A nanobody against ribonuclease VapC

The nanobody covers a largely helical surface of ribonuclease VapC from Betaproteobacteria. An aromatic and hydrophobic patch lies on one side, a short loop crosses the middle, and a helix bearing several aspartates runs alongside. Every structure and binding outcome described here is computed, and none has been measured.

Target sequence: MIAVDSSVWIDYFRGRATPHTQTLDALLDDSANELVLLDLVLMEVLRGFVHDREQRLARQRLRALPIATAGGEAVALRAADIYREQRRRGVTVRSPIDLMVAAWCVEHGCALLHGDRDFDGIEGLHAWPH

Starting nanobody: QVQLVESGGGLVQAGGSLRLSCAASGFTFKIPIMHWYRQAPGKEREWVAAITYAWGIGHYADSVKGRFTISRDNAKNTVYLQMNSLKPEDTAVYYCNVLEAVNSESLEEYWGQGTQVTVSS

The predicted pose of the binder on its target:
């Protein structure tokens, strides 16, 4: 199972060529059943569309992926622990969504496709590709 | 070797249409996000459009939005640029561009030779 961070999805929908968007594109083509979309990521991606037609198309395509609920007590507790641990290492993870995504991945043993150094060093979090 | 070959350029009257093609070959990974750029005489090369591989998501420069449509045929490794309502300011050499992921952290960039589009008033 591979989760994808919001910034990679946003870059993908904007047609930006990065190592992360090209990795996502390959997964969508060949391994879409390995992907999981977190509901908080779904919200963060969809809120960024200005035009209704483009948003409806994106919504339709994203909803074809397996969607998981990111919240819950265990994930919330893990997210708080991650924030505190990263702060002790001199890193401030400013996005509550990023914390919940990382915590969900740790709790479920799910790899995360991301391009954000704020995720570096989180215990139990495995970057995709590893 | 990655190769990109553009075609479909030509001379057209203002208000007319052209369809450009970019045939791609030689990739070692999945077919990457493909781009069109253009360069008018005496100007810097400018980005025109991009399309993703799996979902075919197109994105456009403001100057061409609503007039140009990018599409692809993945079976033929070919990307198309349908250019409608052409204006003299669309006159340029149009280039196909690809960034291929070599590994998880690096891209290699490839360009075609270009195809001339001339829009007469």
């Amino acid at each position: 199972m591979i989760a994808v961070d919001s910034s990679v999805w946003i870059d993908y929908f904007r047609g930006r060529a990065t190592p992360h968007t090209q990795t996502l594109d390959a997964l969508l083509d060949d391994s879409a059943n390995e992907l999981v979309l977190l509901d908080l990521v779904l919200m963060e991606v969809l809120r960024g569309f200005v035009h209704d037609r483009e948003q409806r198309l994106a919504r339709q395509r994203l909803r074809a992926l397996p969607i998981a609920t990111a919240g819950g007590e265990a994930v919330a507790l893990r997210a708080a622990d991650i924030y505190r641990e990263q702060r002790r290492r001199g890193v401030t993870v400013r996005s509550p969504i990023d914390l919940m995504v990382a915590a969900w991945c740790v709790e479920h043993g799910c790899a995360l496709l991301h391009g954000d150094r704020d995720f570096d060093g989180i215990e139990g979090l495995h970057a995709w590709p590893h | 070797q990655v190769q990109l070959v553009e075609s479909g350029g030509g001379l057209v009257q203002a208000g007319g249409s052209l369809r450009l093609s970019c045939a791609a070959s030689g990739f070692t990974f999945k077919i990457p996000i493909m781009h069109w750029y253009r360069q008018a005489p005496g100007k810097e090369r400018e980005w025109v459009a991009a399309i993703t591989y799996a979902w075919g998501i197109g994105h456009y420069a403001d100057s061409v939005k609503g007039r140009f449509t990018i599409s692809r045929d993945n079976a033929k490794n070919t990307v198309y640029l349908q250019m409608n309502s052409l204006k003299p300011e669309d006159t340029a050499v149009y280039y196909c561009n690809v960034l291929e992921a070599v590994n998880s952290e690096s891209l290699e960039e490839y360009w075609g030779q270009g195809t001339q589009v001339t829009v007469s008033s």

Residues are numbered sequentially along each chain, without an antibody numbering scheme. At the start, binder Trp55 in CDR2 rests among target Trp9, Tyr12, Phe13, Leu28 and Arg61. Binder Lys30 in CDR1 forms salt bridges with target Asp29 and Asp30, while CDR3 lies against target residues between Ala17 and Gln22. Each variant is compared with the template, the best design up to that point. All mutations are in the binder, and the partners named for them belong to the target.

Variant 1. Ile33Phe/Tyr53Ser/Ile57Leu is a better predicted binder than the starting design. In CDR1, Ile33 touches only Ala17, whereas the broader phenylalanine also reaches Tyr12, Gly15, Thr21 and Gln22. In CDR2, Ser53 keeps the backbone hydrogen bond to Asp25 and replaces tyrosine's packing against Asp29 with a hydrogen bond. Leu57 stays on Phe13 and trades Arg61 for Tyr12. Fuller packing at position 33 is a plausible source of the gain, but this variant cannot separate the mutations. All three enter the template.

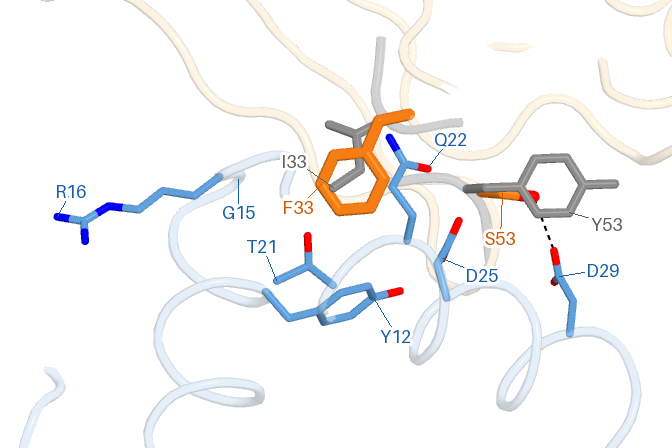
Ile33Phe and Tyr53Ser near target Tyr12, Gln22, Asp25 and Asp29, with old side chains in gray, new ones in orange and target residues in blue. Throughout, dashed lines are the polar contacts of just the one model drawn; only those that persist from model to model count as bonds in the text.

Variant 2. With Pro32Gly, predicted binding is greatly improved. Proline in CDR1 packs against Gln22, while glycine only grazes Gln22 and Asp25, so direct contact does not explain the gain. Glycine permits backbone shapes that proline forbids, which may let the loop settle more comfortably against the helix. Consistent with that, neighbouring Phe33 now also touches Asp25 and makes a backbone hydrogen bond to Gln22. Gly32 is carried forward.

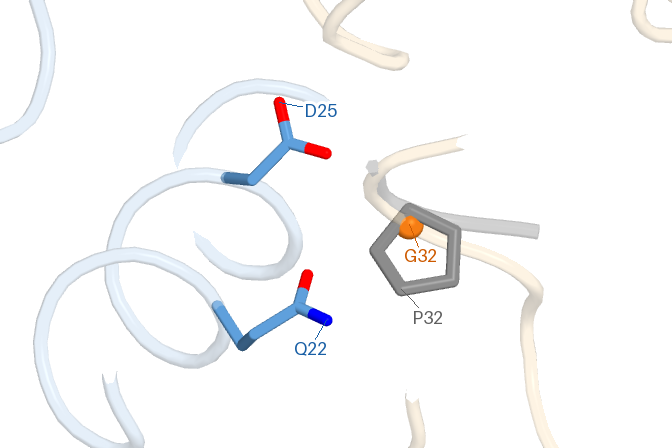
Pro32Gly beside target Gln22 and Asp25.

Variant 3. Gly32Pro/Phe33Ile/Trp55Leu makes the modelled interaction much weaker. No reliable binding arrangement emerges, so there are no new contacts to inspect. The variant stiffens CDR1 again, removes the ring spanning Tyr12 and Gln22, and shrinks the side chain in the patch around Trp9 and Phe13. Any of these could contribute, and the template stays as it is.

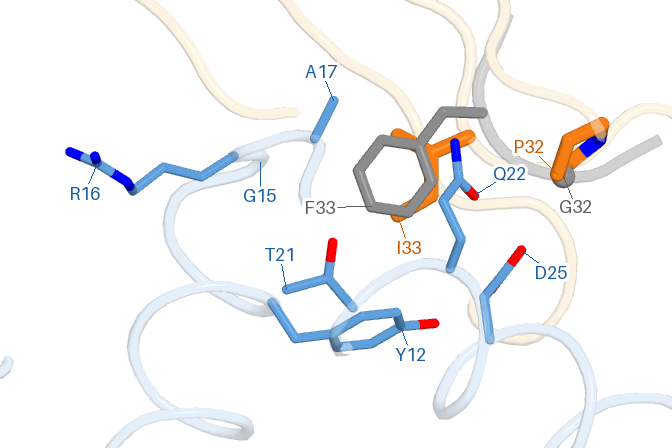
Phe33Ile and Gly32Pro with target Tyr12, Ala17, Thr21, Gln22 and Asp25.

Variant 4. Predicted affinity is higher with Ala101Leu. This CDR3 alanine scarcely reaches Pro19 and Gln22, but leucine is long enough to pack against Gln22 and Thr23. Binder Leu107 also gains contact with Gln22. The added packing, which can use the carbon-rich parts of these polar side chains, apparently outweighs the loss of binder Leu99's backbone hydrogen bond to Gln22. Leu101 joins the template.

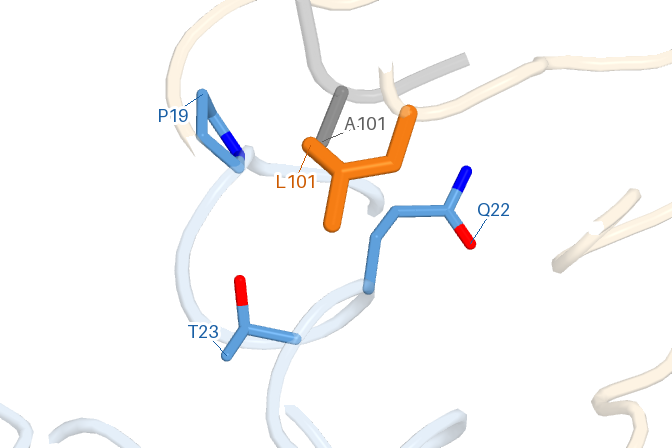
Ala101Leu next to target Pro19, Gln22 and Thr23.

Variant 5. Ser53His is a far poorer predicted binder. Histidine keeps both the backbone hydrogen bond to Asp25 and the hydrogen bond to Asp29. Next door, binder Ala54 loses a backbone hydrogen bond to Tyr12 but gains packing on the two aspartates. The ring may nudge CDR2 out of its preferred position, although these small shifts do not account for so large a drop. The template keeps serine.

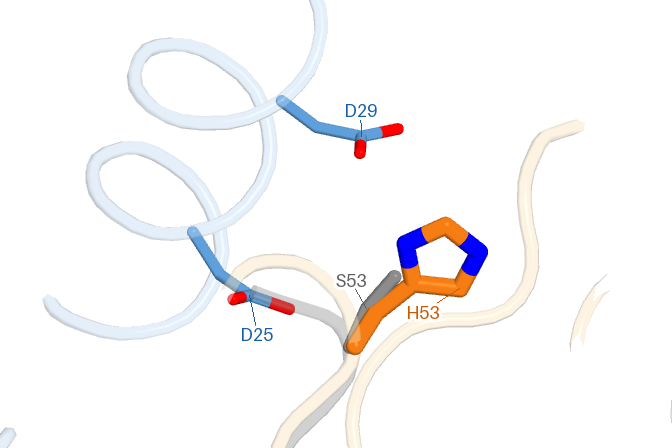
Ser53His facing target Asp25 and Asp29.

Variant 6. For Trp55Gln/Glu105Leu/Leu107Val, predicted binding is sharply reduced, and the complex cannot be modelled with confidence. Glutamine puts a smaller, polar group where tryptophan lies among aromatic and aliphatic neighbours. In CDR3, valine has less reach than the leucine resting on Thr18, Pro19 and Gln22, while Glu105 has little contact to lose. Tryptophan's removal is a likely contributor, though it is not isolated here. None of the mutations is kept.

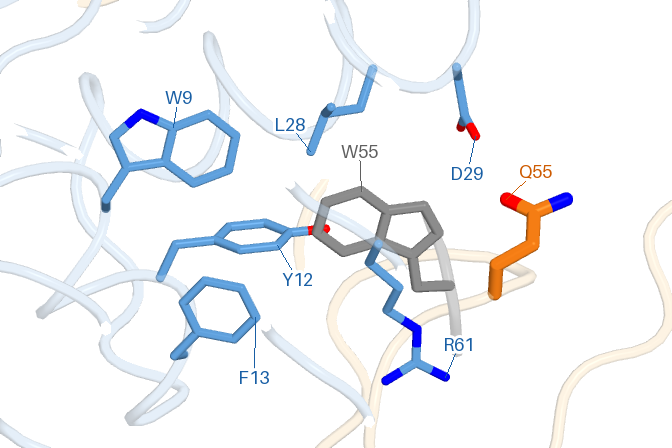
Trp55Gln, laid onto the earlier design's pose, among target Trp9, Tyr12, Phe13, Leu28 and Arg61.

Variant 7. The modelled interaction gets stronger with Lys30Arg/Ser53Arg/Gly58Ala. Lys30 pairs with Asp29 and Asp30, whereas Arg30 pairs with Asp25 and Asp29 and also hydrogen bonds to the Asp25 backbone. Arg53 keeps its backbone bond to Asp25 and turns serine's hydrogen bond with Asp29 into a salt bridge with added packing. Arginine's broad, positively charged tip suits such clustered carboxylates. Position 58 makes no persistent target contact before or after, so the arginines are the likelier explanation, though individual credit is unknown. All three mutations are adopted.

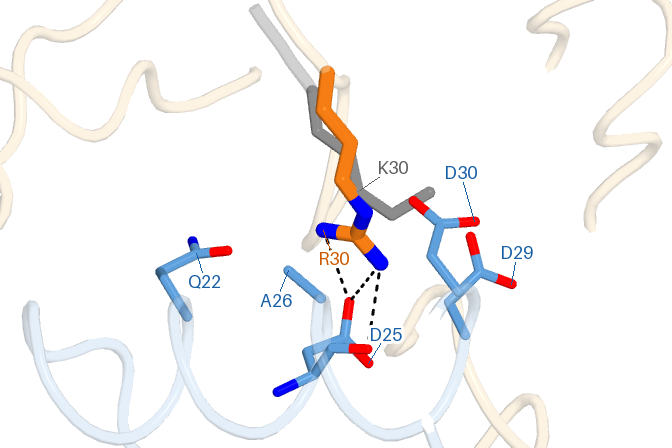
Lys30Arg alongside target Asp25, Ala26, Asp29 and Asp30.

Variant 8. Leu101Phe gives weaker predicted binding. In the current template, leucine lies on Pro19 and Thr23, while phenylalanine packs on Gln22 instead. Binder Phe33 loses its backbone hydrogen bond to Gln22, and binder Leu107 leaves Ala17 and Pro19. The site seems to reward more bulk than alanine offers, yet a rigid ring appears to disturb its neighbours. Leucine remains.

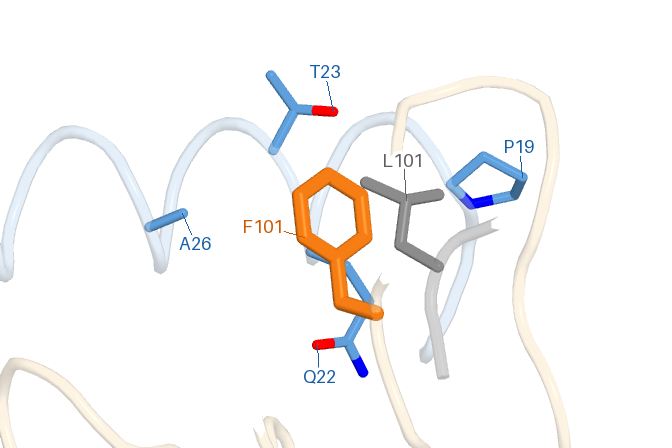
Leu101Phe near target Pro19, Gln22, Thr23 and Ala26.

Variant 9. Ser106Glu leaves predicted binding essentially unchanged. Both serine and glutamate merely brush Pro19. This CDR3 position probably lies too far toward the edge of the interface for the added length and charge to matter. The template retains serine.

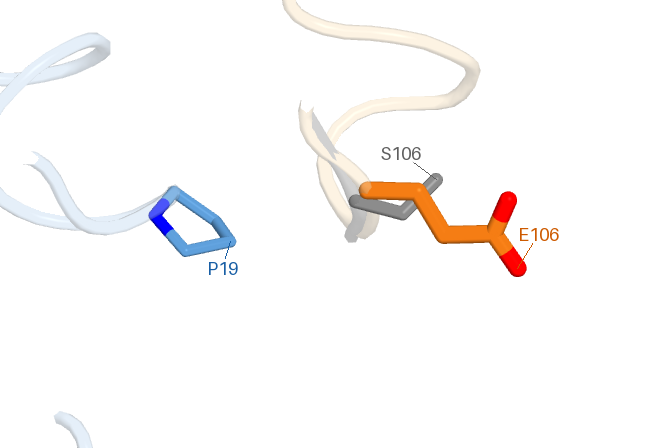
Ser106Glu beside target Pro19.

Variant 10. Predicted affinity is lower for Arg30Lys/Arg53Ser/Trp55Leu. Lys30 keeps a salt bridge to Asp29 but lacks arginine's bonds to Asp25, and Ser53 offers Asp29 a hydrogen bond in place of a salt bridge. Leu55 still packs on Tyr12, Leu28 and Arg61 but no longer reaches Trp9 or Phe13. Leucine can therefore occupy this patch, if incompletely. With charge pairing and packing both diminished, the loss cannot be assigned to one mutation, and the variant is set aside.

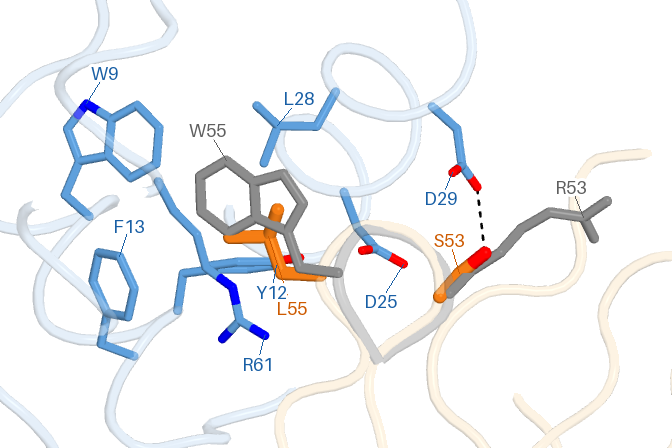
Trp55Leu and Arg53Ser with target Trp9, Tyr12, Phe13, Asp25, Leu28, Asp29 and Arg61.

Variant 11. His35Val/Leu57Tyr/Glu105Trp is a much poorer predicted binder. The nanobody docks in a different orientation. Position 35 moves from the fringe of Ala17 to Arg61, and position 57 leaves Tyr12, Phe13 and Arg61 for Glu34 and Pro66. Trp105, replacing a glutamate that hardly touches Pro19, packs on Ile10, Phe13, Arg14, Gly48 and Phe49 and forms a backbone hydrogen bond with Phe13. A large exposed aromatic may encourage this alternative arrangement, but its new contacts evidently do not compensate for those abandoned. The template is unchanged.

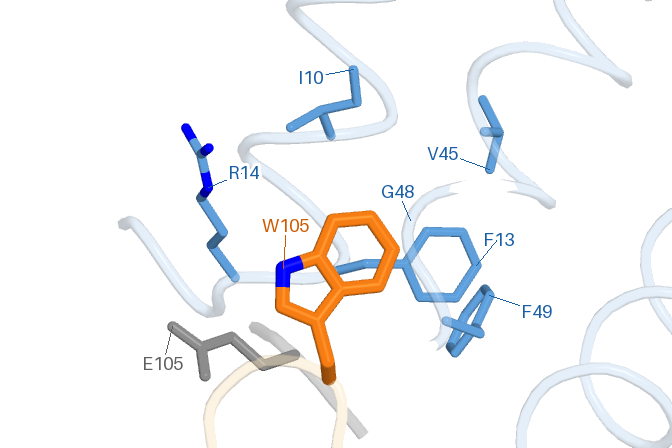
Glu105Trp, with the old binder laid onto the new pose, near target Ile10, Phe13, Arg14, Gly48 and Phe49.

Variant 12. Phe33Ile on its own makes predicted binding much weaker. Isoleucine keeps the backbone hydrogen bond and packing with Gln22, but loses Tyr12, Ala17, Thr21 and Asp25. This isolates the value of phenylalanine in the present template and supports the reading of variant 1: the ring seems to fill a space between two target helices that a shorter, branched side chain cannot span. Phe33 stays.

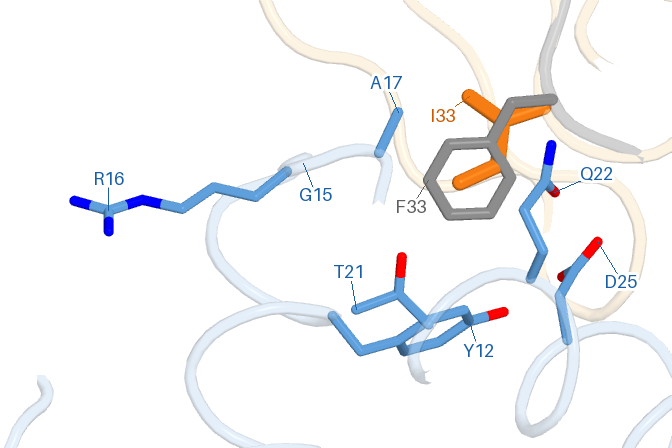
Phe33Ile among target Tyr12, Ala17, Thr21, Gln22 and Asp25.

Variant 13. With Arg53His, predicted binding is reduced. Histidine preserves the backbone bond to Asp25 and still packs on Asp29, but the salt bridge becomes a hydrogen bond, as expected of a mostly neutral side chain. Lost charge may explain this result, though not why neutral serine also outperforms histidine in variant 5. The ring's shape may be an additional handicap. Arginine is retained.

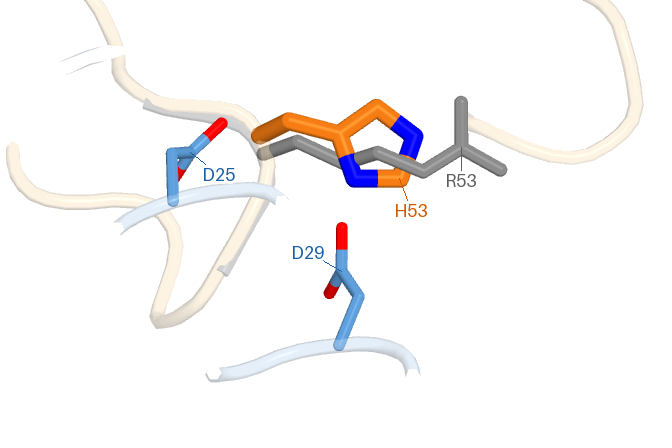
Arg53His facing target Asp25 and Asp29.

Variant 14. The modelled interaction gets weaker with Ser104Ile. Either side chain at this CDR3 position packs on Pro129, near the target's C terminus, so isoleucine gains no new partner. Meanwhile, binder Leu101 loses Pro19 and binder Leu107 loses Ala17. The bulkier, branched residue may shift the loop away from those contacts. Serine is kept.

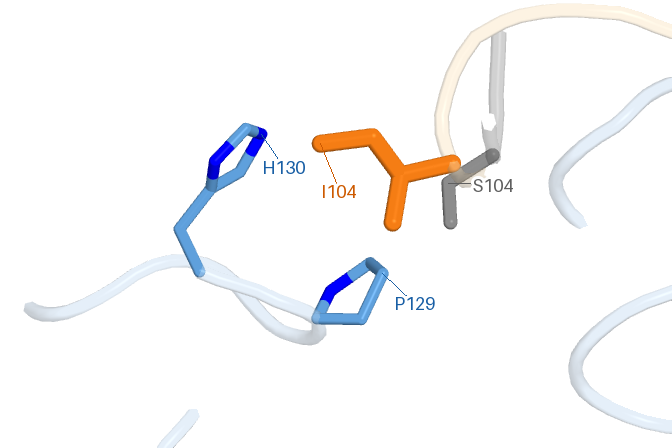
Ser104Ile next to target Pro129 and His130.

Variant 15. Predicted affinity is far lower for Arg30Phe/Ala54Pro/Leu57Val, which yields no dependable model of the complex. Phenylalanine cannot replace arginine's salt bridges to Asp25 and Asp29. Proline lacks the backbone amide hydrogen with which Ala54 can bond to Asp25, and valine is shorter than the leucine lying on Tyr12, Phe13 and Arg61. Each is a plausible liability, and none is adopted.

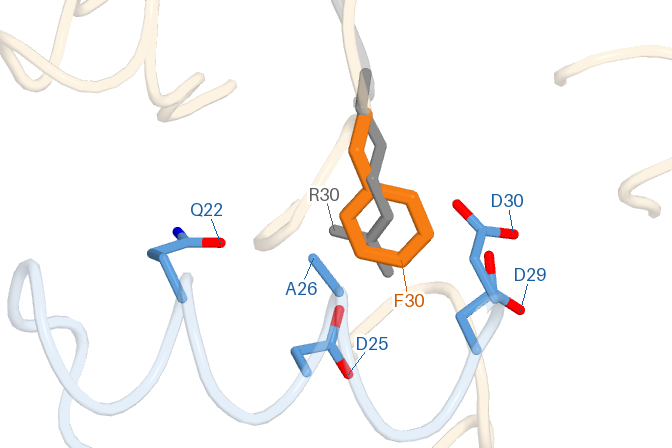
Arg30Phe, laid onto the earlier design's pose, near target Asp25, Ala26, Asp29 and Asp30.

The best design overall is variant 7, which differs from the start by Lys30Arg/Pro32Gly/Ile33Phe/Tyr53Arg/Ile57Leu/Gly58Ala/Ala101Leu. Its predicted binding is far stronger than that of the starting nanobody, and its interface is modelled with confidence.

Final sequence: QVQLVESGGGLVQAGGSLRLSCAASGFTFRIGFMHWYRQAPGKEREWVAAITRAWGLAHYADSVKGRFTISRDNAKNTVYLQMNSLKPEDTAVYYCNVLELVNSESLEEYWGQGTQVTVSS

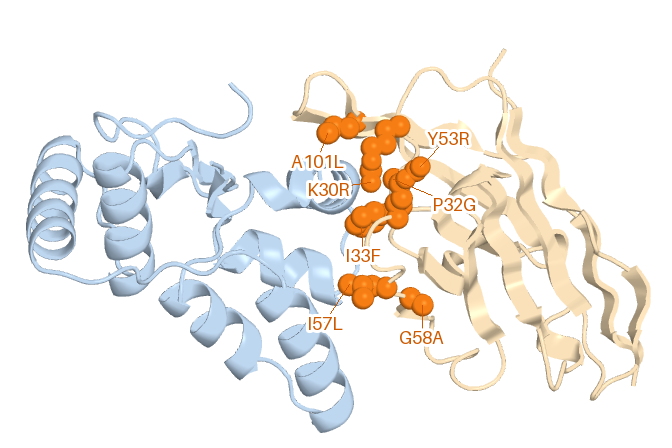
The whole final complex, with the target in pale blue, the binder in pale orange and side chains that differ from the start as orange spheres.

Against this target, the predictions favor an aromatic ring at binder position 33, spanning target Tyr12, Ala17 and Gln22, with a flexible glycine before it at 32. They favor arginines at 30 and 53 facing target Asp25 and Asp29, although position 30 is never changed alone. Binder Trp55, supported by Ala54 and Leu57, covers the target's aromatic patch; every variant replacing it has weaker predicted binding, but each carries other mutations too. In CDR3, a medium aliphatic side chain such as leucine suits position 101, with Leu107 packing nearby around target Pro19, while position 106 tolerates serine or glutamate. The predictions argue against proline at 32, isoleucine at 33, histidine at 53, phenylalanine at 101 and isoleucine at 104.